Biochemist: The target is a DUF2007 domain-containing protein from a Gammaproteobacteria bacterium: MFSRIAYSTDIAEFVLMTALLRDHGIEVLDMMRAGHVSIAGVDHGFYVQVPESQMIKARRWLTDSEFSHCVITEKTG

The starting nanobody, numbered sequentially, is: QVQLQESGGGLVQSGGSLRLSCAASRNISRIYLVGWYRQAPGNQRELVASIIRSGLTAYVDSVKGRFTISRDIAENTVYLQMNSLNPEDTAVYYCKGYEFSEDSVPKYWGKGTQVTVSS

Computed backbone of the complex, before any changes:
């Protein structure tokens, strides 16, 4: 149902991407409870996940933004 | 090299306000993203708010409606306006920046500024 469309090792970048997508009506999976442990200077990374039905629109928004370097396909994972 | 310097911290009473500044040594338009973080003793450094070059902002839930991040390109400075402060906001506040336009560039931290909120 949800697909990974972007990745970042920085939480500030991740939260901004999430805000951008949500501003445009795209559902973004909440990763706050993923069991992520952030140690100073070492991040486990953050996947931006959206419903499959919104994948193309979401990817376009990110590609047309300053976050284009974060956009991925699931096979590049 | 881009260097960041935080300022504006201090002691304030609960309910008070402070404005933090993160001044960049170079043109801030080259900084793709700036985040404000805080670290209380014994805790991990945590994100508070962030702003991208285009002006989009994001906040963590605990500060939403109380804190505002902004920037002044002419002054090469990013600000964090903190209102309705409470003792749980006590921490060293850091700004962190990326300089990015075409390629990845190193992330860099400021040295921090202490904010202490008394009850």
């Amino acid at each position: 149902m949800f697909s990974r469309i972007a990745y970042s090792t920085d939480i500030a970048e991740f939260v901004l991407m999430t805000a951008l997508l949500r501003d445009h009506g795209i559902e973004v999976l909440d990763m706050m409870r993923a069991g992520h442990v952030s140690i100073a200077g070492v991040d486990h990374g953050f996947y931006v996940q959206v419903p499959e039905s919104q994948m193309i629109k979401a990817r376009r928004w990110l590609t047309d933004s300053e976050f284009s370097h974060c956009v991925i396909t699931e096979k590049t994972g | 090299q881009v260097q960041l310097q935080e300022s504006g911290g201090g002691l304030v009473q609960s309910g008070g306000s402070l404005r933090l500044s993160c001044a960049a040594s170079r043109n801030i338009s080259r900084i793709y993203l700036v985040g404000w973080y805080r670290q209380a003793p014994g805790n991990q450094r945590e994100l508070v708010a962030s702003i991208i070059r285009s002006g989009l902002t994001a906040y963590v839930d605990s500060v939403k409606g109380r804190f505002t991040i902004s920037r002044d390109i002419a002054e090469n400075t990013v600000y964090l306006q903190m209102n309705s402060l409470n003792p749980e906001d006590t921490a060293v506040y850091y700004c962190k920046g990326y300089e990015f336009s075409e390629d990845s560039v190193p992330k860099y931290w400021g040295k921090g500024t202490q904010v202490t909120v008394s009850s």

Structural biologist: Every structure and outcome here is computed, and none is measured.

Biochemist: Give me a call on nanobody mutations Ile51 to Leu and Phe100 to Leu: keep, cut, or indifferent?

Structural biologist: Indifferent; predicted binding is flat, so the start remains our reference. Either residue at CDR2 position 51 only grazes target Leu16. In CDR3, Phe100 packs against target His69, which the smaller leucine just brushes, at little apparent cost.

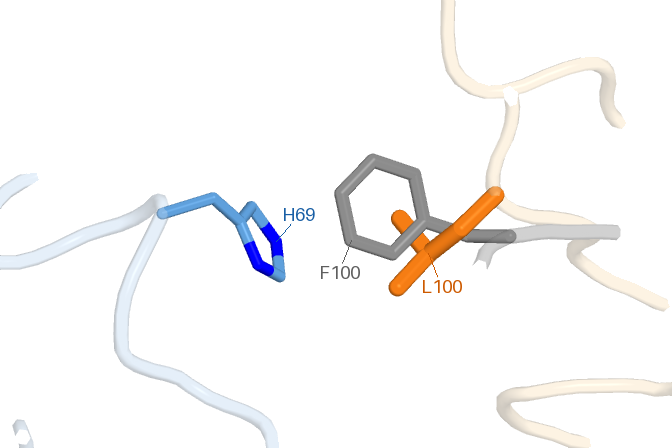
Phe100 to Leu near His69, with the old side chain gray, the new one orange and target residues blue. The close-ups each come from a single predicted structure, whose polar contacts are dashed; some don't hold up in repeat predictions, and the text doesn't count them.

Biochemist: What do Leu33 to Arg, Ala58 to Leu and Phe100 to Tyr do to affinity?

Structural biologist: They lower predicted affinity sharply, leaving no reliable pose. CDR1's Leu33 normally nestles against target Ala12, Glu13 and Leu16, and Ala58 against target Val15 and Leu16. Added charge or bulk may disrupt this largely nonpolar patch.

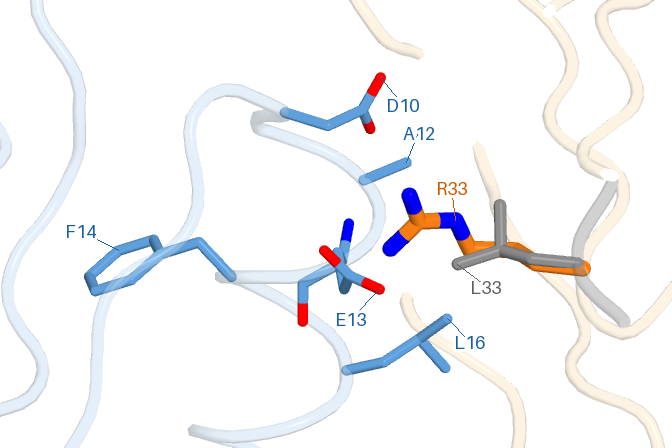
Leu33 to Arg, overlaid on the reference pose, near target Ala12, Glu13 and Leu16.

Biochemist: Tell me if Tyr32 to Thr with Phe100 to Val compromises binding.

Structural biologist: Yes, modelled binding is compromised, and the pose is uncertain. CDR1's Tyr32 hydrogen-bonds to target Glu13 and contacts Glu66, Phe67 and His69. Threonine probably cannot span that surface, though Phe100's ring goes too.

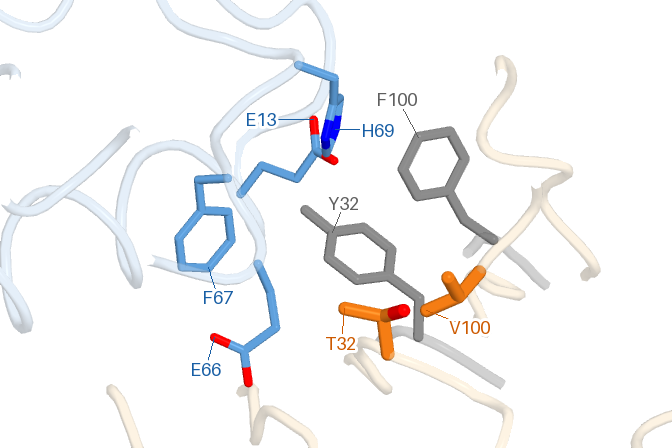
Tyr32 to Thr and Phe100 to Val near target Glu13, Glu66, Phe67 and His69.

Biochemist: True or false: Ile52 to Val with Tyr98 to His would cost some binding.

Structural biologist: False; predicted binding improves, making this the reference. Val52 still meets target Glu66 and Phe67, and CDR3's His98 preserves the hydrogen bond to target Asp10. Binder Ser54 now touches Glu66, Leu56 reaches Phe67, and Ser101 gains a backbone hydrogen bond with target His69. Smaller side chains may let the loops settle closer.

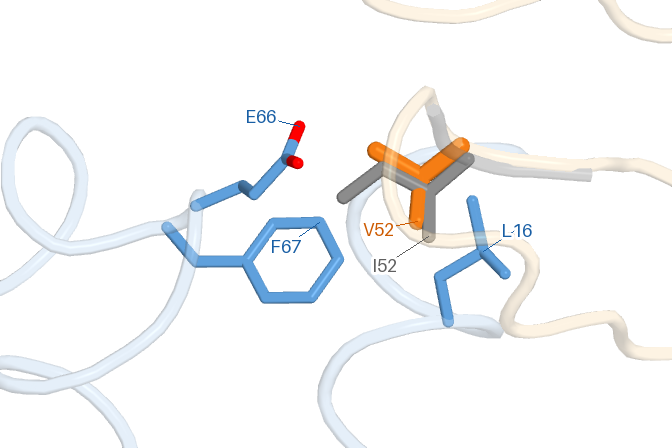
Ile52 to Val near target Leu16, Glu66 and Phe67.

Biochemist: Keep or cut Tyr32 to Leu, Leu33 to Asn and Ser101 to Arg?

Structural biologist: Cut; predicted binding is far worse, with no dependable pose. Position 32 loses the hydroxyl that can bond to target Glu13, position 33 turns polar beside target Leu16, and position 101 grows beside target His69. Any could be responsible.

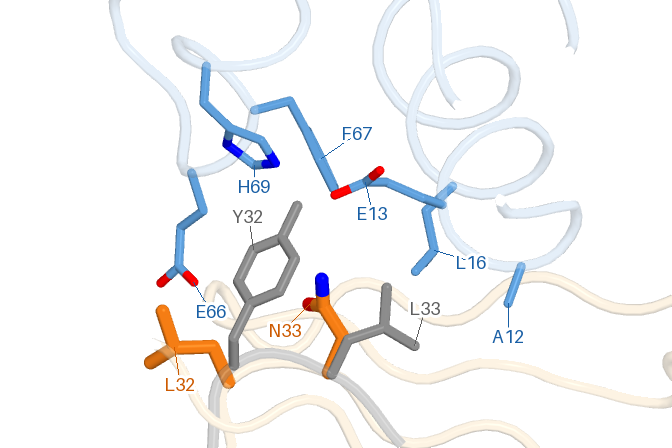
Tyr32 to Leu and Leu33 to Asn, overlaid on the reference pose, near target Glu13, Leu16 and His69.

Biochemist: How does affinity respond to Leu56 to Ile with Val105 to Ile?

Structural biologist: The prediction drops. CDR3's Ile105 gains contact with target His69, but CDR2's Ile56 keeps target Leu20 while releasing Leu16 and Phe67. Binder Tyr32 also packs less against the target, and Ser54 leaves Glu66. Those losses may outweigh the gain.

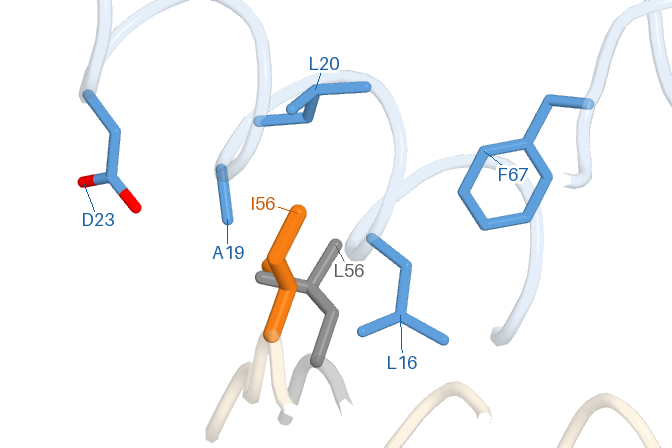
Leu56 to Ile near target Leu16, Leu20 and Phe67.

Biochemist: Do Ile28 to Ser, Val52 to Ser and Leu56 to Ile compromise binding?

Structural biologist: No, they strengthen predicted binding and become the reference. Ser52 trades packing on target Phe67 for a hydrogen bond to Glu66, whose carboxylate suits a hydroxyl. Ile56 now holds target Leu16 and Leu20, so its fit seems to depend on context. Position 28 has no lasting target contact either way. The gain comes despite losing binder Arg53's salt bridge to Glu66 and Ser101's backbone bond.

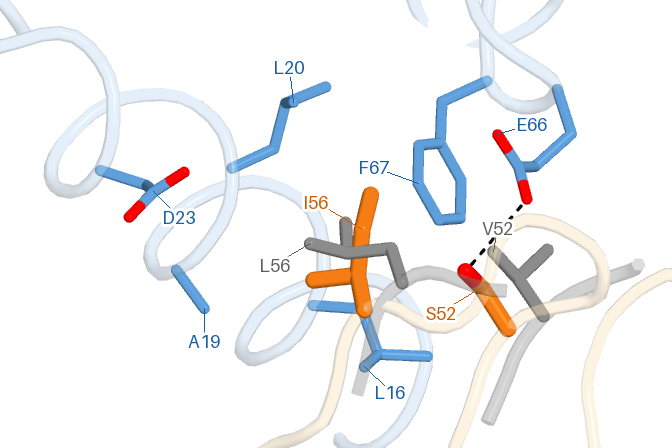
Leu56 to Ile and Val52 to Ser near target Leu16, Leu20, Glu66 and Phe67.

Biochemist: True or false: Ile51 to Leu with Arg53 to Thr would cost binding.

Structural biologist: True, predicted binding weakens. Arg53 has a backbone hydrogen bond with target Glu66, which Thr53 hardly reaches. Leu51 again just skims target Leu16, so I suspect threonine, whose branching may reshape the loop.

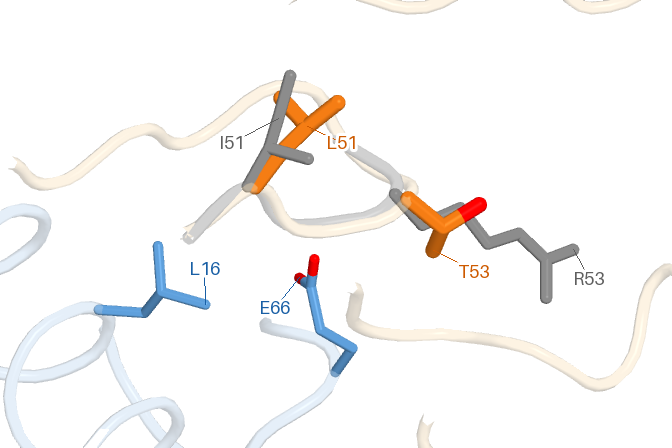
Arg53 to Thr and Ile51 to Leu near target Glu66 and Leu16.

Biochemist: Your call on Thr57 to Ile with Val105 to Ile?

Structural biologist: Keep; modelled binding improves, and this becomes the reference. Ile105 again reaches target His69, where valine makes no stable contact, plausibly thanks to its extra carbon. CDR2 position 57 only brushes target Leu16 and Ala19 before and after, so contacts don't reveal its contribution.

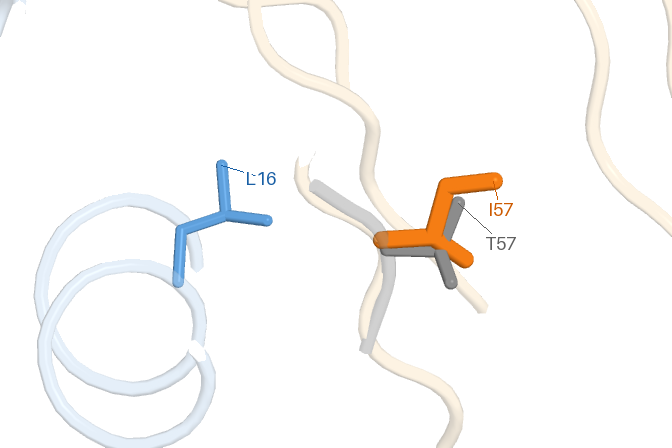
Thr57 to Ile near target Leu16.

Biochemist: What do Tyr32 to Val and Ile105 to Arg do to affinity?

Structural biologist: They greatly lower it in the prediction. Tyr32's hydrogen bonds to target Glu13 and His69 vanish, and valine merely grazes Glu66. Binder Phe100 loses Glu66 and His69 too. Arg105 adds a hydrogen bond to His69, apparently too little to replace the aromatic packing.

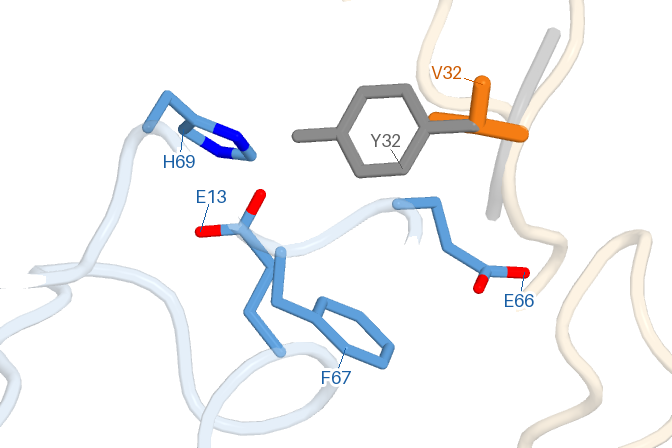
Tyr32 to Val near target Glu13, Glu66, Phe67 and His69.

Biochemist: Tell me if Ser50 to Val, Ser52 to Arg and Arg53 to His compromise binding.

Structural biologist: Yes, predicted binding suffers badly, and no convincing pose emerges. In the reference, Ser50 rests against target Leu16 while Ser52 and Arg53 bond with target Glu66. Arginine at 52 complements glutamate's charge but may be too large to fit.

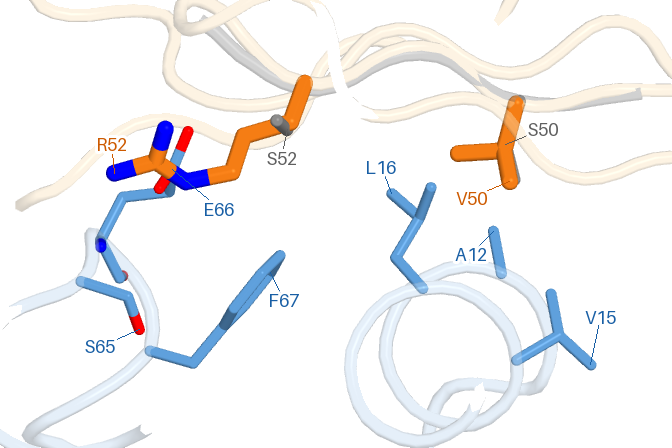
Ser52 to Arg and Ser50 to Val, overlaid on the reference pose, near target Leu16 and Glu66.

Biochemist: True or false: Ser54 to Phe, Lys96 to Val and Phe100 to Val would cost binding.

Structural biologist: True; the predicted loss is large and the pose unreliable. Gone are Ser54's hydroxyl at target Glu66, Lys96's salt bridge to target Asp10, and Phe100's ring against Glu66 and His69. Their individual costs can't be separated.

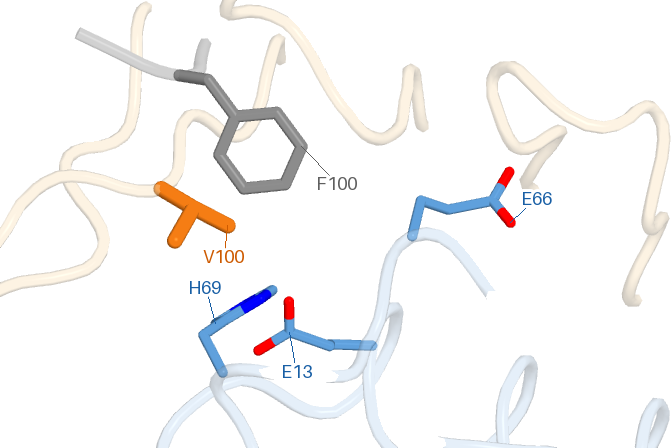
Phe100 to Val, overlaid on the reference pose, near target Glu13, Glu66 and His69.

Biochemist: Keep or cut Ser52 to Leu with His98 to Tyr?

Structural biologist: Cut; computed binding is much worse. Tyr98 bonds to target Asp10 just as histidine does. Leu52 adds packing on target Leu16 and Phe67 but cannot hydrogen-bond to Glu66 as serine does. Binder Arg53's backbone bond and Tyr32's bond to His69 also disappear, suggesting leucine displaces its neighbors.

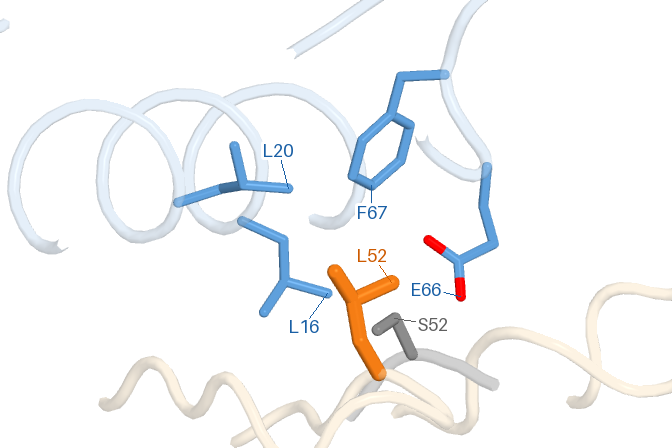
Ser52 to Leu near target Leu16, Glu66 and Phe67.

Biochemist: What happens to affinity with Tyr32 to Trp, Ile51 to Thr and His98 to Tyr?

Structural biologist: It falls steeply in the prediction, without a trustworthy pose. Tryptophan is aromatic but bulkier, and lacks the hydroxyl suited to target Glu13 and His69. It's my main suspect, since position 51 scarcely meets the target and Tyr98 can bond to Asp10.

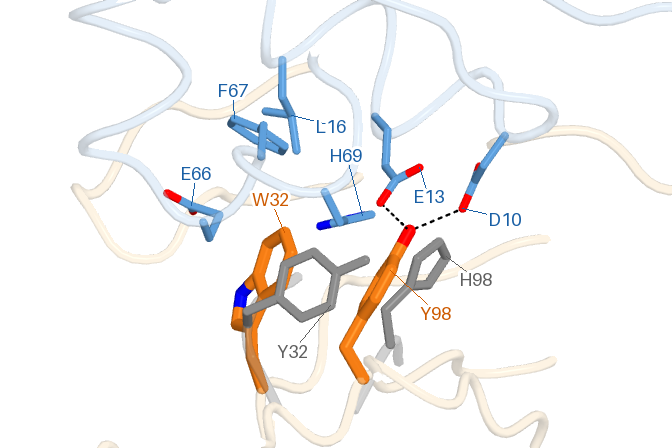
Tyr32 to Trp and His98 to Tyr near target Asp10, Glu13 and His69.

Biochemist: Does Ser52 to Asn with Ile56 to Arg compromise binding?

Structural biologist: Yes, severely, as modelled. Asn52 retains a hydrogen bond to target Glu66, yet binder Arg53 loses its own, and Tyr32 slips off Glu66 and Phe67. Arg56 lies against target Leu16, Leu20 and Phe67, greasy surroundings for a charge. Either crowding or that mismatch could matter.

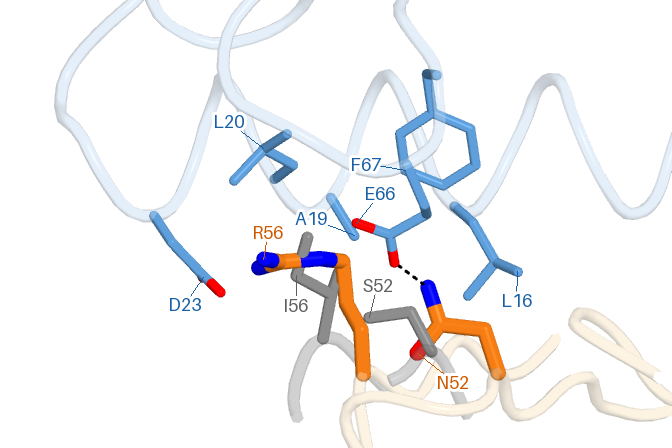
Ile56 to Arg and Ser52 to Asn near target Leu16, Leu20, Glu66 and Phe67.

Biochemist: True or false: Leu33 to Phe with Ile57 to Ser would cost binding.

Structural biologist: True, much predicted binding is lost. Phe33 keeps leucine's partners and adds target Asp10, Ser57 stays peripheral, and binder Phe100 loses target Glu66. These modest shifts don't explain so large a drop.

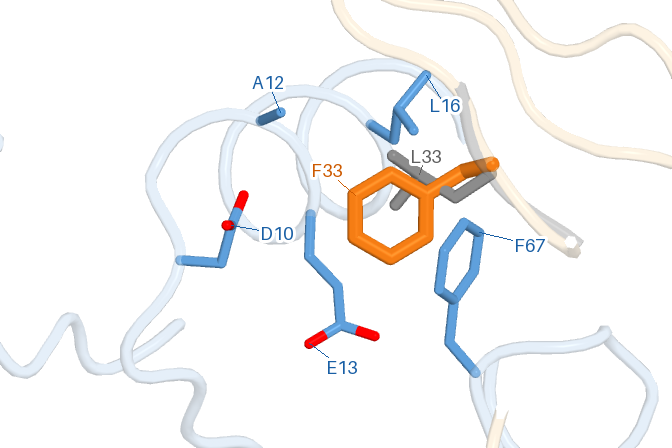
Leu33 to Phe near target Asp10, Ala12, Glu13 and Leu16.

Biochemist: Your call on Leu33 to Ile with Ser52 to Ile?

Structural biologist: Cut; predicted binding worsens greatly. Ile33 loses target Ala12, perhaps because it branches nearer the backbone. Ile52 regains target Phe67 but forfeits the hydrogen bond to Glu66. Binder Arg53's backbone bond goes too, and Tyr32 and Phe100 pack less fully.

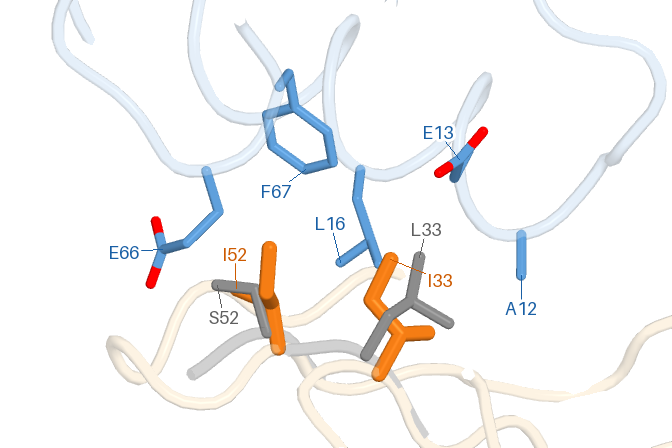
Leu33 to Ile and Ser52 to Ile near target Ala12, Leu16, Glu66 and Phe67.

Biochemist: Which design comes out best?

Structural biologist: The one carrying Ile28 to Ser, Ile52 to Ser, Leu56 to Ile, Thr57 to Ile, Tyr98 to His and Val105 to Ile. It is predicted to bind far better than the start, with a confidently modelled interface: QVQLQESGGGLVQSGGSLRLSCAASRNSSRIYLVGWYRQAPGNQRELVASISRSGIIAYVDSVKGRFTISRDIAENTVYLQMNSLNPEDTAVYYCKGHEFSEDSIPKYWGKGTQVTVSS

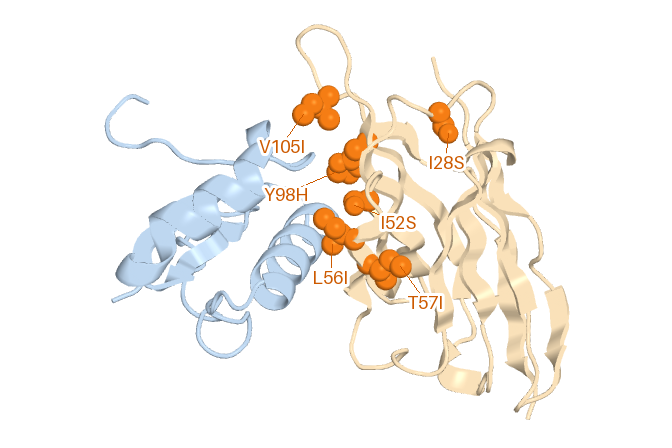
The final complex, target pale blue and binder pale orange, with side chains that differ from the start as orange spheres.

Biochemist: So what does this target want from a binder?

Structural biologist: The predictions favor moderately sized nonpolar side chains along the target helix from Ile11 to Leu20, supplied by binder Leu33, framework Leu47, Ile56 and Ala58. Target Asp10 takes a salt bridge from Lys96 and a hydrogen bond from His98. Target Glu66 suits small hydroxyl residues at binder positions 52 and 54, alongside Arg53's backbone bond. Binder Tyr32 links target Glu13 to Phe67 and His69, with Phe100 and Ile105 also covering His69.

Because mutations come in groups, individual preferences remain inferences. Still, the predictions argue against replacing Tyr32 or Leu33, enlarging Ser52, putting a charge at 56, or trading the hydrogen bonds around Glu66 for extra packing.